Tuning a nanobody against a molybdopterin synthase sulfur carrier subunit

The starting design was a 118-residue nanobody (VHH), modelled with its CDR3 loop, part of CDR1 and one framework face against the molybdopterin synthase sulfur carrier subunit of an unclassified Candidatus Bathyarchaeota. Every structure and every verdict on binding here came from prediction, not measurement.

Target sequence: MSKIKIKLLGTLKWAAGKEQQEIEAPESINVGELLESLAVNSSRMKSILGKNIIANSRPNMIILINEVEIGLLEGLNTDLLDGDTLTLIPTAHGG

Starting design: QVQLVESGGGLVQPGGSLRLSCAASGFTISGARMNWYRQVPGQGLEWVTSIDPYGTTYYADSVKGRFTVSRDNPKSTVSLQMNSLKPEDTGVYYCMAFDDDDDIFQHWGQGTQVTVSS

In silico complex, binder last:
Amino acid sequence: MSKIKIKLLGTLKWAAGKEQQEIEAPESINVGELLESLAVNSSRMKSILGKNIIANSRPNMIILINEVEIGLLEGLNTDLLDGDTLTLIPTAHGG
Amino acid sequence: QVQLVESGGGLVQPGGSLRLSCAASGFTISGARMNWYRQVPGQGLEWVTSIDPYGTTYYADSVKGRFTVSRDNPKSTVSLQMNSLKPEDTGVYYCMAFDDDDDIFQHWGQGTQVTVSS
Repeated sequence: MSKIKIKLLGTLKWAAGKEQQEIEAPESINVGELLESLAVNSSRMKSILGKNIIANSRPNMIILINEVEIGLLEGLNTDLLDGDTLTLIPTAHGG
Repeated sequence: QVQLVESGGGLVQPGGSLRLSCAASGFTISGARMNWYRQVPGQGLEWVTSIDPYGTTYYADSVKGRFTVSRDNPKSTVSLQMNSLKPEDTGVYYCMAFDDDDDIFQHWGQGTQVTVSS
């Protein structure tokens, strides 16, 4: 199991009522898998994340691992390791 | 403390069946969306099935018609009946609980190994 800290900023922070939370997840879980689990299980997260993350199309947020944007890594296929911090920053849009 | 413990994994021949169980403690599953995921060695984590608090079930296309998820809220358990198993069903199966009242609150079990091989 890996301990992963999830930080929600912007409108995600306001709507969730929390700035961050730590979860324990299976080892070798990647960014795309974690986001899909949130979108599948939360209607609010699904609305914010949109089907674009699941369909690997136009994402409407900035995604950081340990303050490094995933575009500089392996994108949604980037593995989340024990002690990693995943930060989600939604871009401004109407829905 | 919240804990999920999966059981019922094992070695089975192609075409066989297994029944997995997920026992929850430290919280009440009645309000939670319960999920099964699997991780194939050398591949990623794949969503398998979900069951919401109202008993509505959802299945990945790869398991539809072969797997059945159910929940027993009084016993705090979720079960996954797996029939007509194929070698591609081999993997570590994880139970995951998601509480609708917390958008990022999720708990994962430790996993149970399912191996489908002759």

Residues are numbered sequentially along each chain, not by an antibody scheme. In CDR1, Arg33 and Asn35 hydrogen-bonded to target Asn41. Framework residues Leu45, Tyr94 and Trp108 gathered around target Pro26. In CDR3, Phe98 lay against target Asn41 and Ser42, Ile104 and Gln106 both met target Leu38, and Asp102 and Asp103 formed salt bridges with target Lys18 and Arg44, respectively. Each step was compared with the parent sequence, meaning the best design up to that point.

Step 1. Arg33→Tyr + Asn35→Leu, in CDR1, was predicted to be deleterious. Both original side chains had hydrogen-bonded to target Asn41, and the variant could not be placed reliably. A leucine side chain cannot make such a bond, which may have mattered, although the two substitutions were not separated.

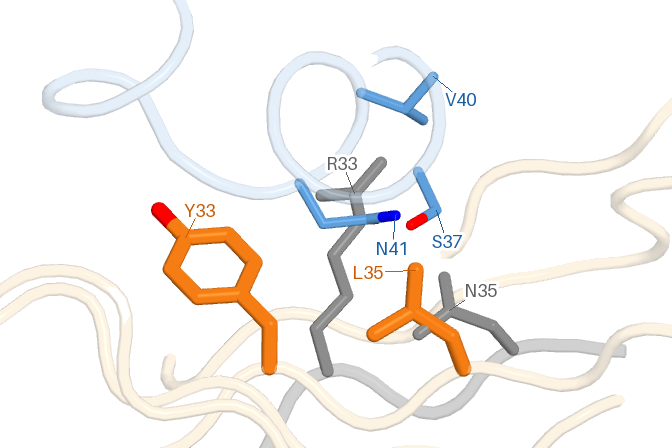
Arg33→Tyr + Asn35→Leu near target Ser37, Val40 and Asn41, with old side chains in gray, new ones in orange and target residues in blue. These views use one predicted model apiece and draw its polar contacts as dashes; the text counts only contacts that most of the models share.

Step 2. The CDR3 pair Asp100→His + Gln106→Arg was predicted to be deleterious. Binder Asp100 had only grazed target Asn41, while binder Gln106 had rested on target Leu38. No dependable pose emerged, but a charged arginine would plausibly be a poor neighbour for that nonpolar side chain.

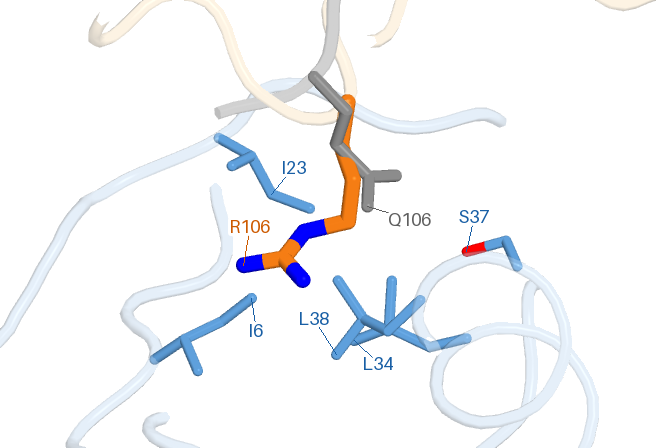
Gln106→Arg, with the variant laid onto the earlier pose, near target Ile23, Leu34 and Leu38.

Step 3. For Met96→Ile, at the base of CDR3, the prediction was deleterious. The methionine had made only glancing contact with target Ser37 and Asn41, and the variant's position was uncertain. These contacts did not explain the result; perhaps a β-branched residue fitted less easily than flexible methionine.

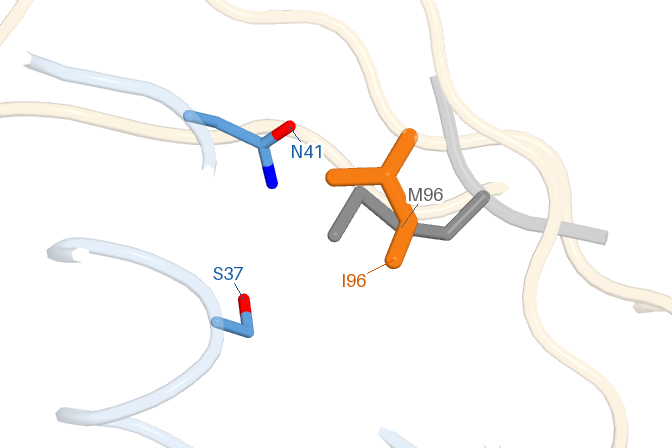
Met96→Ile beside target Ser37 and Asn41.

Step 4. Phe98→Trp + Ile104→Val, both in CDR3, was predicted to be deleterious. The phenylalanine had covered target Asn41 and Ser42, and the isoleucine had reached target Leu8, Gln21 and Leu38. With one side chain enlarged and the other shortened, the model found no convincing arrangement, and either change could have been responsible.

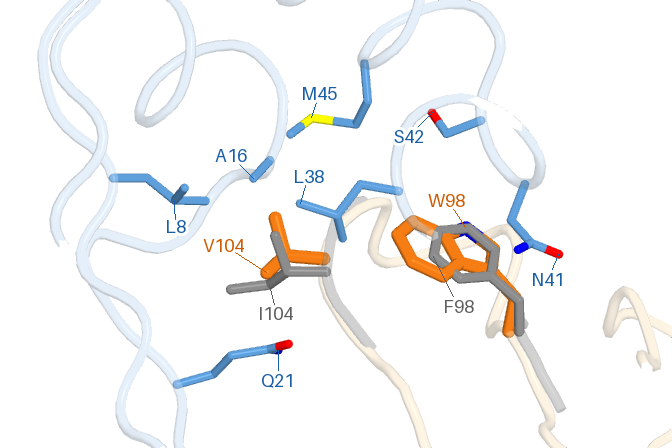
Phe98→Trp + Ile104→Val among target Leu8, Gln21, Leu38, Asn41 and Ser42.

Step 5. At the same positions, Phe98→Tyr + Ile104→Gly had a deleterious predicted effect. No trustworthy pose showed what replaced the packing around target Asn41 and Leu8. Tyrosine adds a hydroxyl, whereas glycine removes the side chain and loosens the backbone, so lost hydrophobic contact was one possible cause.

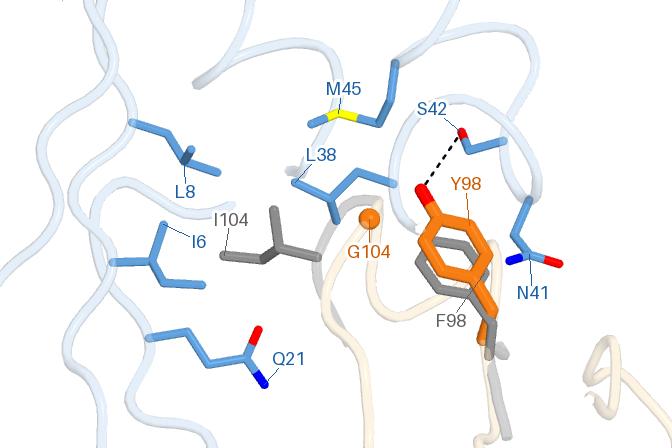
Phe98→Tyr + Ile104→Gly with target Leu8, Leu38, Asn41 and Met45.

Step 6. Phe98→Asn + Ile104→His was predicted to be deleterious as well. Both CDR3 packing residues became more polar, and the complex could not be modelled with confidence. Steps 4 to 6 suggested that the original pair suited the surface from target Leu8 to Ser42, without showing which member mattered more.

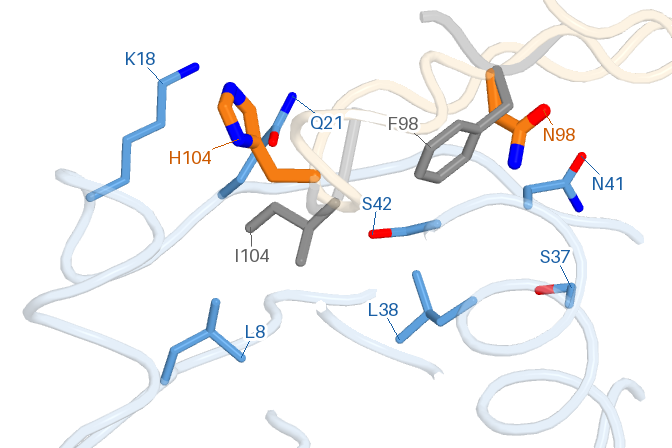
Phe98→Asn + Ile104→His, superimposed on the earlier pose, near target Leu8, Gln21, Leu38 and Asn41.

Step 7. Arg33→Gln + Asp102→Tyr, spanning CDR1 and CDR3, was predicted to be deleterious. It removed the arginine that had bonded to target Asn41 and the carboxylate that had paired with target Lys18. Without a reliable pose, the effect of those losses could not be distinguished from poor fit of the new side chains.

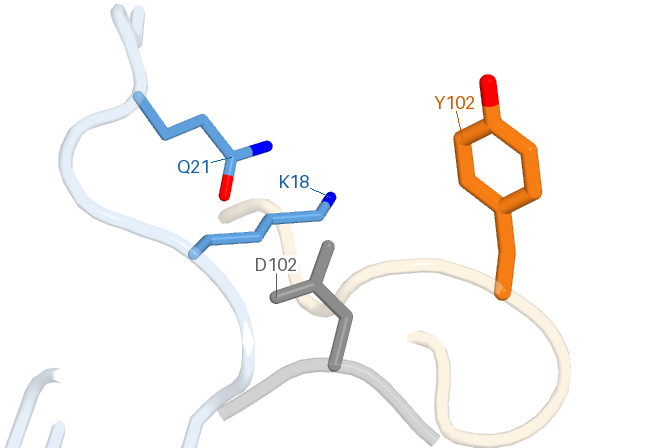
Asp102→Tyr, overlaid on the earlier pose, with target Lys18 and Gln21.

Step 8. Gln106→Leu, in CDR3, was predicted to be beneficial and entered the parent sequence. Like glutamine, the leucine lay against target Leu38, but a nonpolar side chain probably matched that neighbour better. The gain came although binder Leu45 lost contact with target Pro26, and binder Asp102 and Asp103 lost their salt bridges to target Lys18 and Arg44. Those particular charge pairs therefore seemed dispensable.

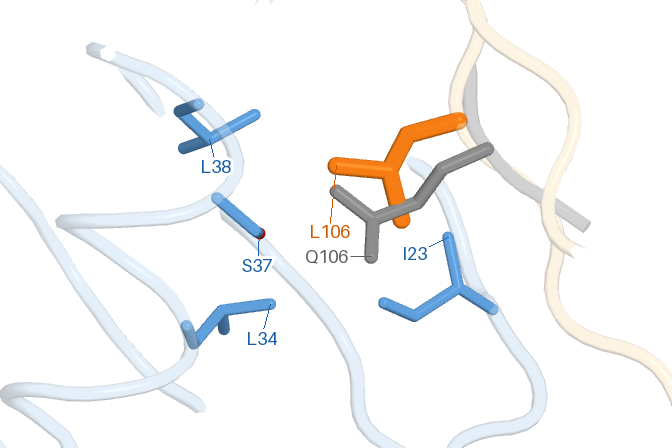
Gln106→Leu beside target Ile23, Leu34, Ser37 and Leu38.

Step 9. Ile104→Val, on its own, was predicted to be neutral and was not kept. In the updated parent sequence, this CDR3 isoleucine sat against target Trp14 and Met45; valine retained target Trp14 and met Gln21 in place of Met45. This tolerance cast suspicion on Phe98→Trp in step 4, though the background had since changed.

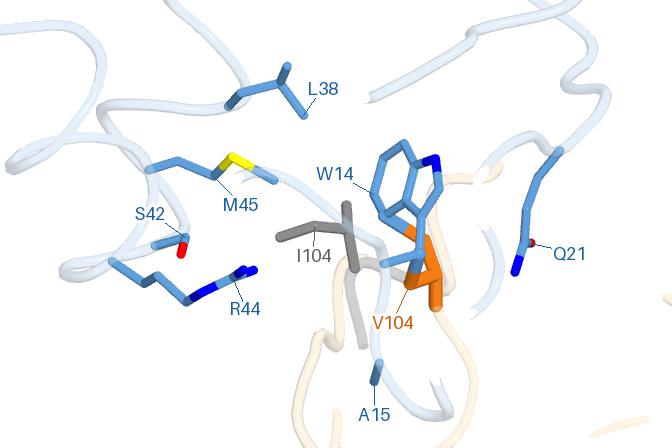
Ile104→Val near target Trp14, Gln21 and Met45.

Step 10. Arg33→Tyr + Thr56→Lys, in CDR1 and CDR2, was predicted to be beneficial, and both were carried forward. Tyrosine lay against target Asn41 where arginine had hydrogen-bonded, while binder position 56 had no persistent contact before or after. Elsewhere, binder Ser50 gained a hydrogen bond to target Asn41, binder Phe98 reached target Leu38, and binder Leu45 returned to target Pro26. Neither substitution could be credited alone, but the acceptance of tyrosine hinted that Asn35→Leu had been the trouble in step 1.

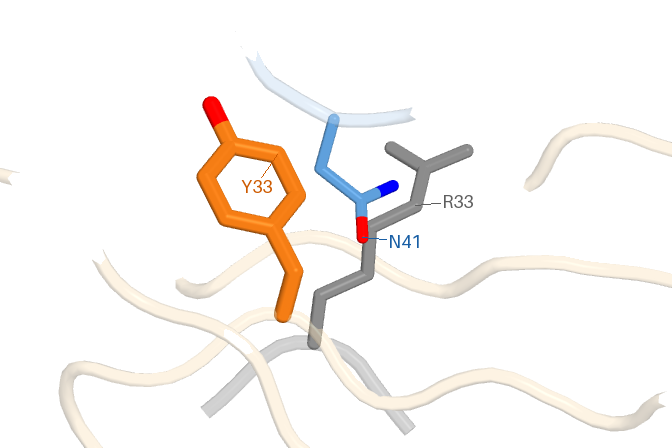
Arg33→Tyr next to target Asn41.

Step 11. Leu106→Ile was predicted to be strongly deleterious. The CDR3 leucine had nestled against target Leu38, whereas its isomer yielded no credible pose. The two are alike in size and hydrophobicity, so shape was the likely issue: isoleucine branches closer to the backbone.

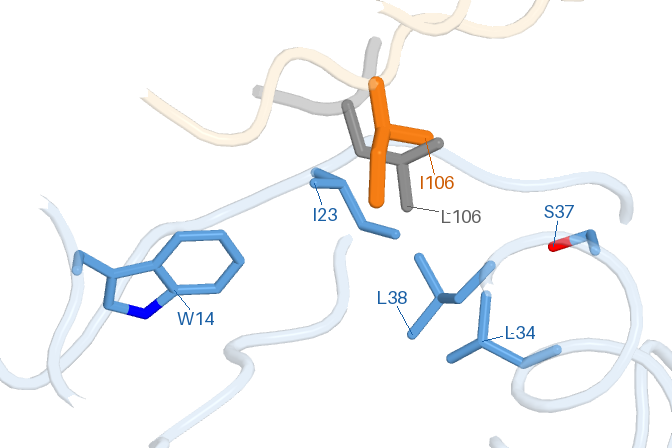
Leu106→Ile among target Trp14, Ile23, Leu34 and Leu38.

Step 12. For Ser50→Thr, in CDR2, the predicted effect was strongly deleterious. Serine had hydrogen-bonded to target Asn41, and the variant had no well-defined placement. Threonine keeps the hydroxyl, so its extra methyl group may have crowded the site or turned that hydroxyl away.

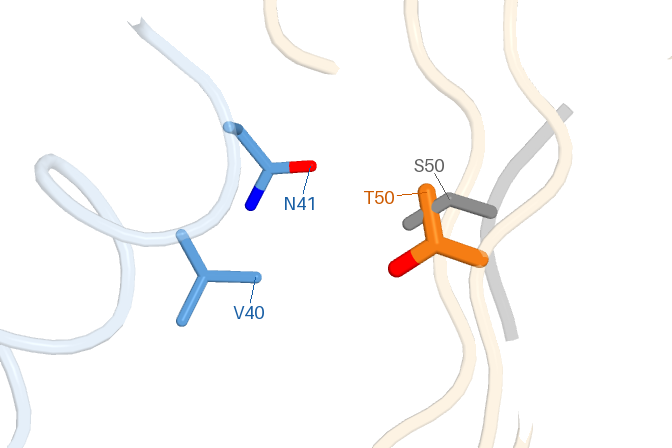
Ser50→Thr beside target Val40 and Asn41.

Step 13. Leu106→Gly, in CDR3, was predicted to be severely deleterious. Glycine gave up target Leu38 and merely brushed target Ile23, and the contacts gained by binder Leu45, Ser50 and Phe98 in step 10 disappeared. New packing by binder Ile104 on target Ala16, and by binder Phe105 on target Ile6 and Gln21, did not compensate. Leucine thus appeared to help seat the wider interface.

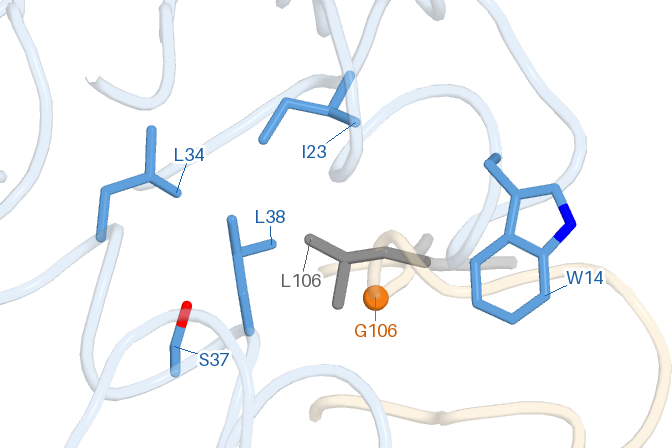
Leu106→Gly with target Ile23, Leu34 and Leu38.

Step 14. Asp102→Gly + Asp103→Glu, in CDR3, was predicted to be beneficial and joined the parent sequence. Binder Asp102 had no lasting contact by then, and glycine only skimmed target Lys13 and Arg44. Binder Asp103 had lain along target Lys13, Trp14 and Ala15 and hydrogen-bonded to the backbone of target Gly17; glutamate kept target Ala15 and bonded to the backbone of target Ala16. Binder Asp100 also gained packing against target Ser42. Glycine's flexibility and glutamate's reach may have let the loop settle, but their contributions were not isolated.

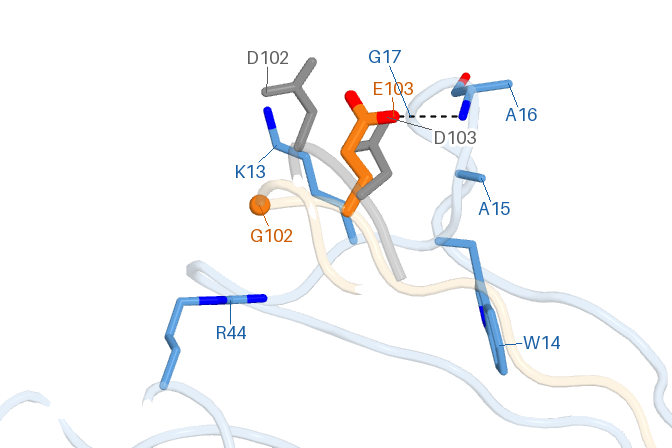
Asp102→Gly + Asp103→Glu near target Lys13 through Gly17 and Arg44.

Step 15. Gly102→Tyr + His107→Lys, both in CDR3, was predicted to be strongly deleterious. Neither new side chain engaged the target consistently. The histidine's hydrogen bond to target Gln21 vanished, as did the packing of binder Asp100 against target Ser42, although binder Gln110 picked up target Met1. The missing bond, a stiffer loop, or both could have accounted for the decline.

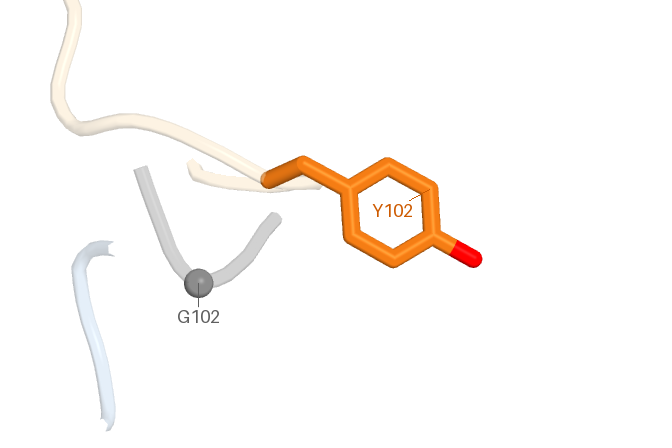
Gly102→Tyr, with the old binder laid onto the new pose and no target residue near enough to draw.

Step 16. His107→Ser alone had a strongly deleterious predicted effect. The shorter serine did not maintain the hydrogen bond from CDR3 to target Gln21. Binder Gln39 also lost its bond to the backbone of target Glu27, binder Ser50 its bond to target Asn41, and binder Tyr94 its contact with target Met1. Histidine may therefore have steadied the whole pose, which would also fit step 15.

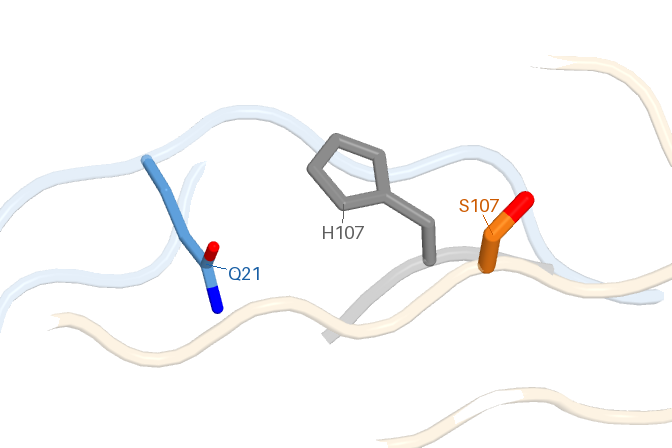
His107→Ser beside target Gln21.

The best design overall came from step 14 and carried Arg33→Tyr + Thr56→Lys + Asp102→Gly + Asp103→Glu + Gln106→Leu. Its predicted binding was far better than that of the starting design, and its interface was modelled with confidence.

Final design: QVQLVESGGGLVQPGGSLRLSCAASGFTISGAYMNWYRQVPGQGLEWVTSIDPYGKTYYADSVKGRFTVSRDNPKSTVSLQMNSLKPEDTGVYYCMAFDDDGEIFLHWGQGTQVTVSS

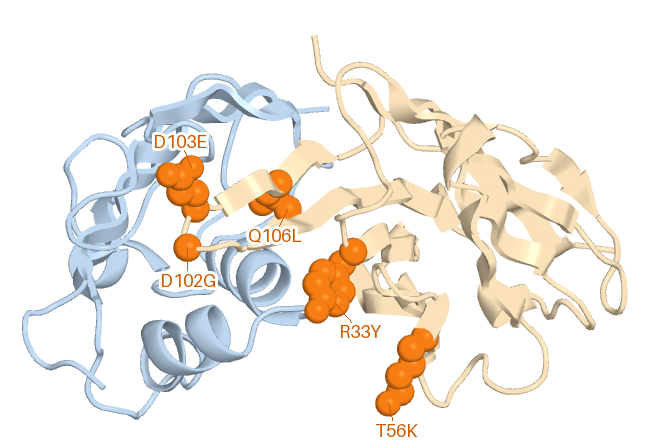
The final complex, with the target in pale blue, the binder in pale orange and side chains that differ from the start as orange spheres.

Against this target, the predictions favored hydrophobic contact of a particular shape at target Leu38. Leucine at binder position 106 outperformed glutamine, isoleucine and glycine, and binder Phe98 shared that contact. Binder position 104 accepted isoleucine or valine; the retained isoleucine met target Leu8, Trp14 and Met45, while its backbone bonded to the backbone of target Lys13 and Ala15.

Around target Asn41, they favored compact hydrogen-bonding side chains, binder Asn35 and Ser50, together with the aromatic rings of binder Tyr33 and Phe98. Other polar links in the preferred model ran from binder His107 to target Gln21, from binder Asp100 to target Ser42 and Arg44, and from binder Glu103, next to a flexible Gly102, to the backbone of target Ala16. The framework contributed broad nonpolar surfaces, with Leu45, Tyr94 and Trp108 around target Pro26 and Trp47 against target Val40, though these were never varied.

The predictions argued against the β-branched replacements tried at binder positions 50, 96 and 106, against removing Leu106 or His107, and, less certainly because they changed only in pairs, against replacing Asn35 or Phe98. They did not require the starting salt bridges, and appeared to favor close fit at target Leu38 and Asn41 over preserving those charge pairs.